Redesigning a helical minibinder against a hemerythrin-like protein

The surface in question is a patch of helix on a hemerythrin-like domain-containing protein from Dechloromonas, and it is neither purely greasy nor purely charged. Two helical stretches supply it. Exposed methionine, valine, leucine, isoleucine and phenylalanine side chains form oily ground, while an aspartate, an arginine, glutamates and a histidine lie among them. A binder here has to cover the oily part and also answer the charges. The one described below is a 94-residue minibinder that meets this patch with its first and third helices. Nothing here was measured in a laboratory: the structures and the effects on binding are all computational predictions.

Target sequence: MFGQGGFGMHKNYDAVVWDPAMSVGQPRLDYDHKLFIGFFNEMMAHADADVHSEFISGFLDKFMRYVGAHFVEEERYMTDIAYPGAEEHRRLHNETVEQLTHIFELTILGEQRAVSMLVDFIVQGYEHHLLVEDRKLAEFVRLRSQPIRYA

Starting binder: MAKFTEEDFEELIDDYEKRYKRIYKEFKKNGGDVKKIEKKLEKLREAYEKILNAFYASKGSLDEDTRERIFFKLFLFSLILKRLEKEVEEEDDN

In the starting model, the binder's helix 3 did most of the work. Leu76 covered the target's Met64 and Phe104, with Phe72, Lys73, Phe77, Leu79 and Ile80 around it. Glu68 paired with the target's Arg65, and Arg83 with its Glu105. From helix 1, Glu17, Tyr20, Lys21 and Tyr24 reached the target's Glu105, Ile108 and Leu109. Each candidate below was compared with the parent, meaning the best design up to that point.

The first candidate carried L79Y, on helix 3 of the binder. It ranked lower than the parent, so Leu79 was kept. That leucine had rested against the target's Thr101. The model did not settle on a reliable position for the tyrosine, so the contacts cannot say why the larger, more polar side chain did less well.

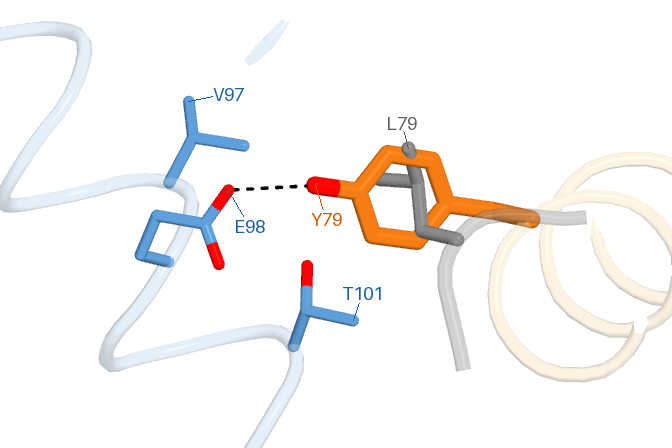
Close-up of L79Y near the target's Val97, Glu98 and Thr101, with the old side chain in gray, the new one in orange and the target's residues in blue. The close-ups each come from a single predicted structure, whose polar contacts are dashed; the text counts only contacts that most of the models share.

Next came a pair of mutations on helix 3, F72L and F77V. The predicted effect was negative, and the parent stayed as it was. Phe72 had covered the target's Met64 and Arg65, and Phe77 had lain against its Phe104. Neither replacement was placed with confidence. Both mutations traded an aromatic ring for a smaller aliphatic group, so lost contact area is a plausible cause, but the pair cannot be separated.

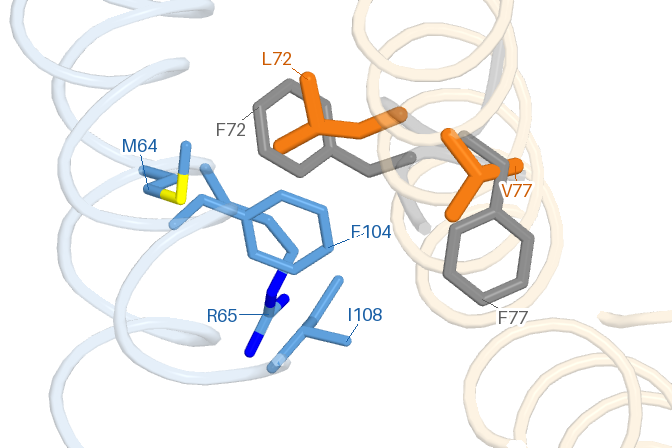
Close-up of F72L and F77V near the target's Met64, Arg65, Phe104 and Ile108.

The third candidate had one mutation, L76F, in the middle of the binder's helix 3 contacts. Predicted affinity rose by a large margin, and Phe76 was carried forward in the new parent. Leu76 had touched the target's Met64 and Phe104; Phe76 kept both and added Val97, Leu100 and Thr101. Nearby, the binder's Phe72 gave up Met64 but gained Gly68 and Ala69, and Glu68 now also lay against Arg65. The likely reason is size: a bulkier nonpolar side chain covers more of an oily surface.

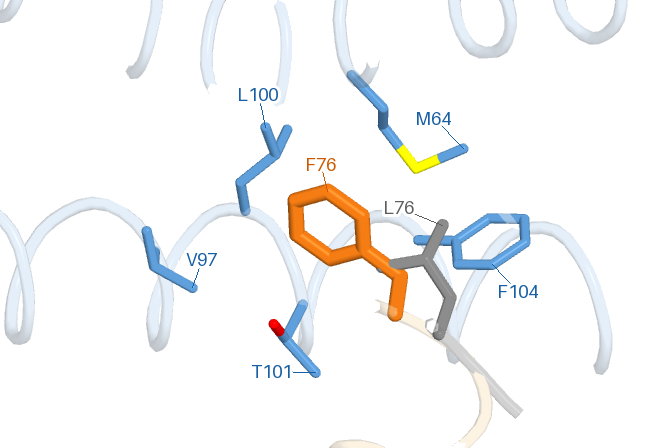
Close-up of L76F near the target's Met64, Val97, Leu100, Thr101 and Phe104.

A further candidate combined T5D, in a loop of the binder, with F76L, which put the original leucine back. The modelled interaction became much weaker, and the parent was retained. Residue 5 had no steady contact with the target either before or after. At position 76, the leucine again reached only Met64 and Phe104, losing Val97, Leu100 and Thr101. The salt bridge between the binder's Lys73 and the target's Asp61 also disappeared. The smaller side chain probably explains much of the drop, although T5D came with it and its share is unknown.

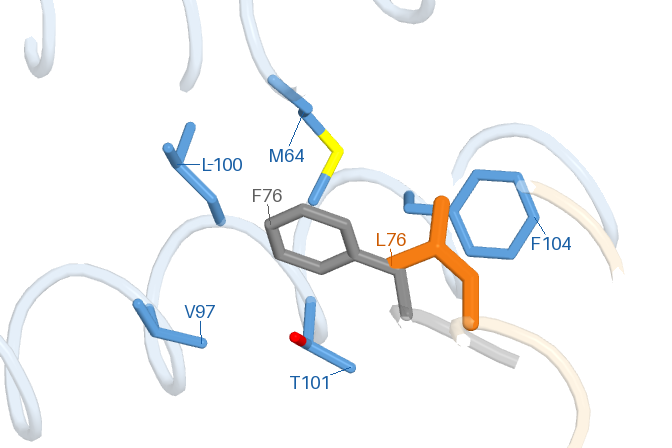
Close-up of F76L near the target's Met64, Val97, Leu100, Thr101 and Phe104.

Y24V on helix 1 and R83Y on helix 3 were then tried together. This candidate ranked far below the parent and was not carried forward. Tyr24 had packed against the target's Leu109, while Arg83 had hydrogen-bonded to His102 and formed a salt bridge with Glu105. Neither new side chain was confidently placed. Tyrosine cannot replace arginine's positive charge beside a glutamate, which may have contributed, but the two mutations were not tested apart here.

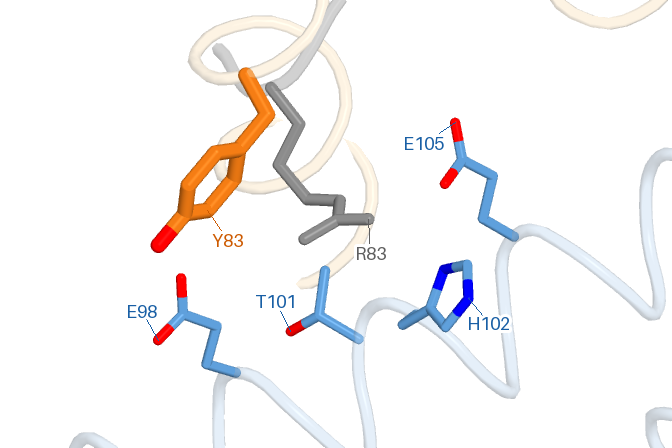
Close-up of R83Y, with the variant laid onto the earlier design's pose, near the target's Glu98, Thr101, His102 and Glu105.

Position 24 was then changed alone, by Y24F. The candidate ranked lower than its parent, and the tyrosine stayed. The phenylalanine still packed against the target's Leu109, just as Tyr24 had, so the listed contacts do not account for the result. The mutation removes only a hydroxyl group, which suggests that some polarity is useful here, though the model shows no specific partner for it.

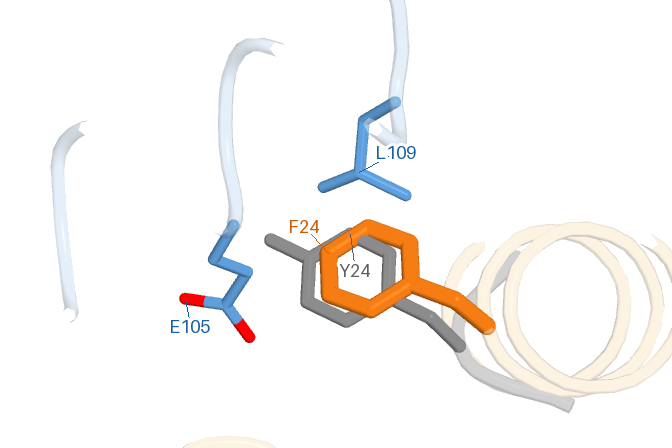
Close-up of Y24F near the target's Glu105 and Leu109.

Another double candidate joined Y20K on helix 1 to F76Y on helix 3. Its predicted affinity fell steeply, leaving the parent unchanged. Tyr20 had hydrogen-bonded to the target's Glu105 and packed against it, and Phe76 had covered Met64, Val97, Leu100, Thr101 and Phe104. In the new model neither residue had a dependable position. A polar hydroxyl over that oily ground could be unfavorable, but this pair alone does not show how the loss was divided.

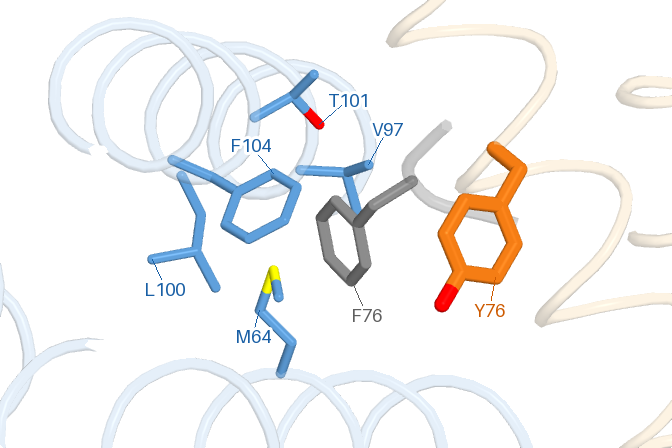
Close-up of F76Y near the target's Met64, Val97, Leu100, Thr101 and Phe104.

The following candidate carried F76E and L79F, both on helix 3. The modelled interaction was far weaker, and neither mutation was kept. Phe76 had held its broad nonpolar contact, and Leu79 had touched the target's Thr101; neither replacement settled into a reliable pose. A negatively charged glutamate is a poor match for the oily surface around Met64, Leu100 and Phe104, which probably hurt. What L79F contributed cannot be told.

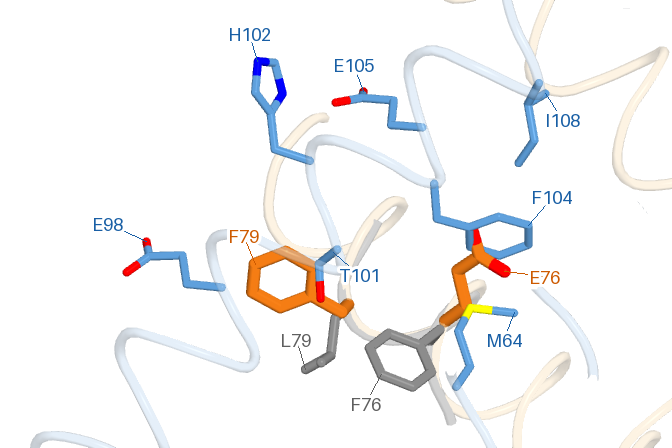
Close-up of F76E and L79F, with the variant laid onto the earlier design's pose, near the target's Met64, Glu98, Thr101, His102, Phe104, Glu105 and Ile108.

F76Y returned, this time by itself. It had a negative predicted effect, plain but not drastic, and Phe76 remained in the parent. The tyrosine kept its contacts with the target's Met64, Thr101 and Phe104 but lost Val97 and Leu100. Tyrosine is aromatic like phenylalanine, so the added polar hydroxyl is the likeliest culprit in this nonpolar setting.

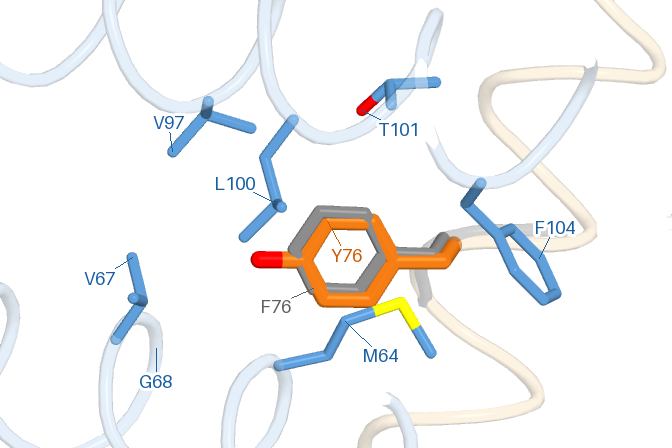
Close-up of F76Y near the target's Met64, Val67, Gly68, Val97, Leu100, Thr101 and Phe104.

E68D was a gentler change, shortening an acidic side chain on the binder's helix 3. The candidate ranked about level with the parent, which was left as it was. Glu68 had packed against the target's Arg65 and formed a salt bridge with it, and Asp68 did both as well. The preserved negative charge would explain why so little changed.

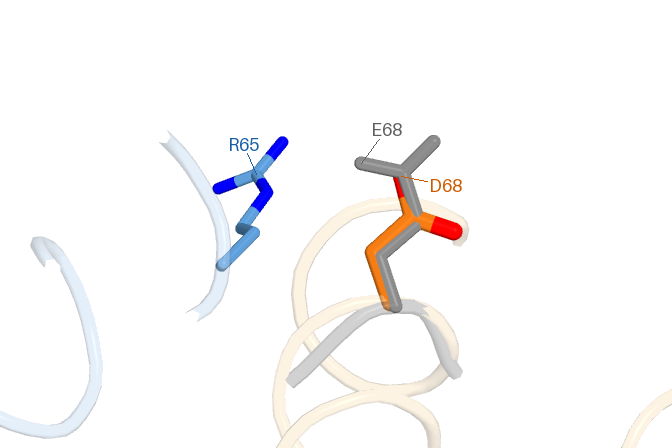
Close-up of E68D near the target's Arg65.

Lys73, also on helix 3, was the next residue altered, through K73N. This single mutation sent the candidate far down the ranking, and the lysine was retained. Lys73 had made a salt bridge with the target's Asp61 and packed against Phe104. Asn73 made a hydrogen bond to Arg65 instead, and the binder shifted its pose: Glu17 left Ile108, Lys21 moved from Leu109 to Ile108, and the binder's Asp65 lost its salt bridge with the target's Arg65. A neutral asparagine cannot answer Asp61's negative charge, which is a reasonable explanation for the loss.

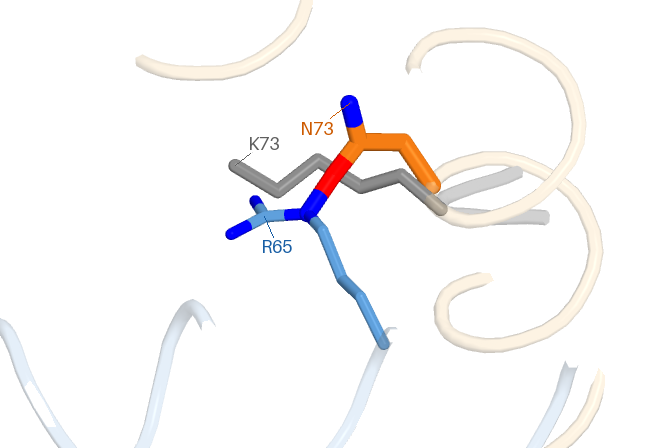
Close-up of K73N, with the old binder laid onto the new pose, near the target's Arg65.

E68P and F76L were paired in another candidate. It ranked much lower, and the parent carried on unaltered. Glu68 had held the target's Arg65 by charge, while Phe76 had spread across the oily patch. Neither Pro68 nor Leu76 was modelled with confidence. Proline carries no charge to offer Arg65 and tends to disrupt helices, and leucine is smaller than phenylalanine, so both changes may have cost something.

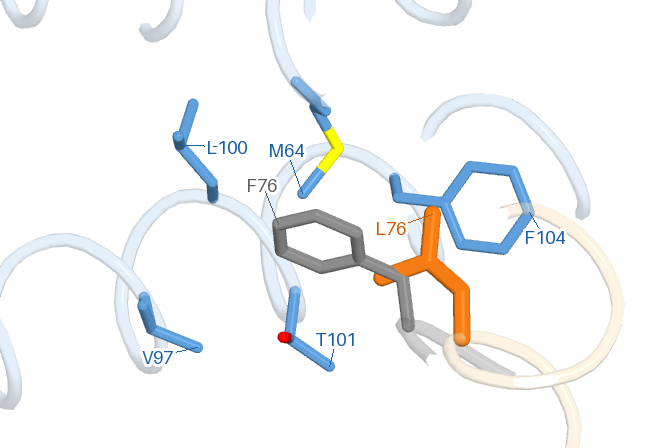
Close-up of F76L near the target's Met64, Val97, Leu100, Thr101 and Phe104.

I80R placed a charged side chain further along helix 3. The result was a far weaker modelled interaction, and Ile80 stayed. The isoleucine had packed against the target's Phe104 and Glu105. Arg80 lay against Met64 and Phe104, and no salt bridge with Glu105 appeared. On helix 1, Tyr20 lost its hydrogen bond to Glu105, and Glu17 and Lys21 lost earlier contacts. Putting a charge where a nonpolar group had met Phe104 probably disturbed the fit.

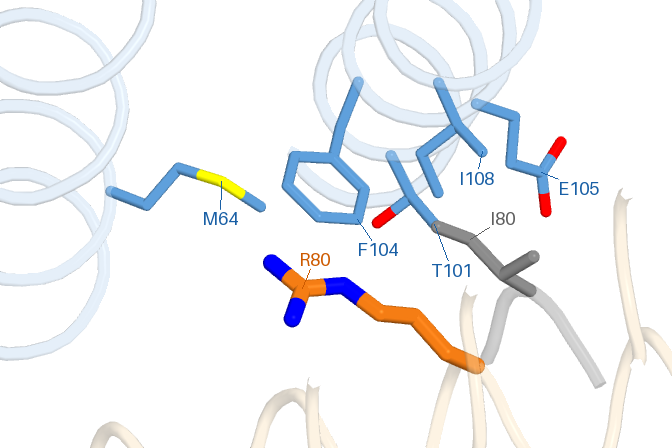
Close-up of I80R near the target's Met64, Thr101, Phe104, Glu105 and Ile108.

Two mutations came together in the next candidate: K28M on helix 1 and L79R on helix 3. The modelled interaction grew stronger, a clear gain, and both changes passed into the new parent. Residue 28 had no steady contact with the target in either form. Leu79 had touched Thr101, whereas Arg79 packed against Val97 and formed a salt bridge with Glu98. Matching a positive charge to that glutamate is the likelier source of the gain, but K28M was not tested alone and may have played a part.

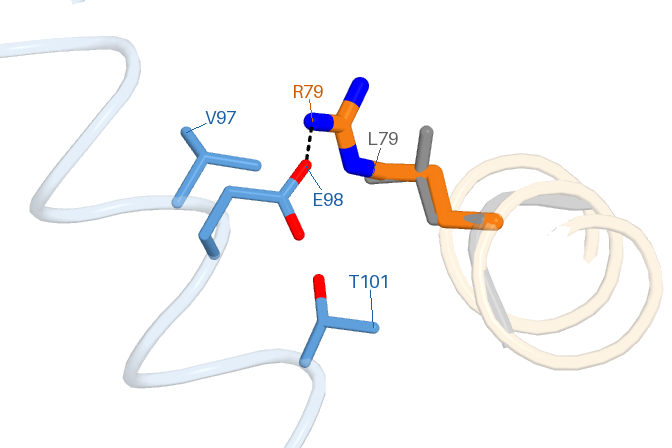
Close-up of L79R near the target's Val97, Glu98 and Thr101.

K73Q and R83K were tried on this updated parent, both on helix 3. Predicted affinity dropped sharply, so Lys73 and Arg83 were kept. Gln73 had no steady contact with the target, losing both the salt bridge with Asp61 and the packing on Phe104. Lys83 preserved the salt bridge with Glu105 but not the hydrogen bond to His102. The missing positive charge at position 73 is a likely factor, in line with K73N, while the cost of R83K remains unclear.

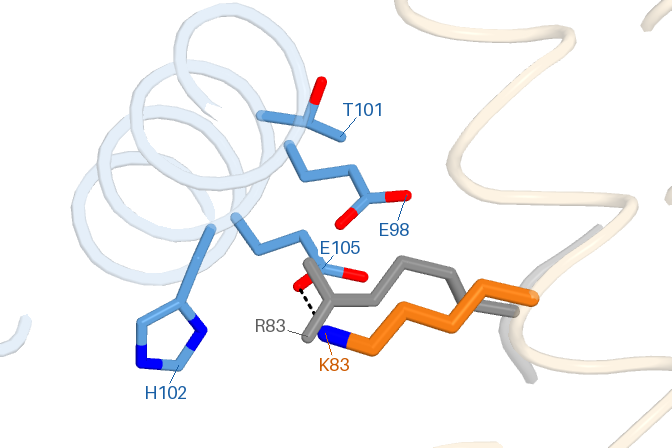
Close-up of R83K near the target's Glu98, Thr101, His102 and Glu105.

The best design overall was therefore the parent carrying L76F, K28M and L79R, which ranked far above the starting binder.

Final design: MAKFTEEDFEELIDDYEKRYKRIYKEFMKNGGDVKKIEKKLEKLREAYEKILNAFYASKGSLDEDTRERIFFKLFFFSRILKRLEKEVEEEDDN

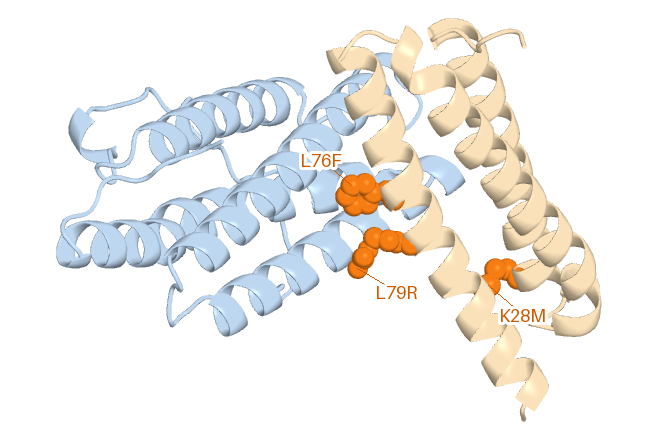
The whole final complex, with the target in pale blue, the binder in pale orange, and the side chains that differ from the starting design shown as orange spheres.

For this target, the predictions favor a binder with a nonpolar center and well-matched charges around it. Position 76 is the clearest case. Phenylalanine is preferred over the target's Met64, Leu100, Thr101 and Phe104; tyrosine alone did worse, and every candidate with leucine or glutamate there fell well behind, though the later ones carried a second mutation. Ile80 should stay nonpolar, since arginine was strongly disfavored. Phe72 and Phe77 are best left as large aromatics, with the caution that they were changed only together.

Around that center, the charges matter. Position 73 calls for a positive side chain facing Asp61: asparagine alone was costly, and glutamine did poorly alongside R83K. Position 68 needs an acid for Arg65, and aspartate served about as well as glutamate. At position 79, arginine facing Glu98 looks favorable, though its gain came with K28M, while tyrosine there was worse than leucine. Arg83 is worth keeping for His102 and Glu105, although it was never changed alone. On helix 1, Tyr24 is favored over phenylalanine for reasons the contacts leave open, and Tyr20 is a sensible one to keep, though its only replacement was tested alongside F76Y.

What to avoid, on these predictions, is polarity or charge over the oily center, a smaller side chain at position 76, and the loss of a charge that already has a partner on the target.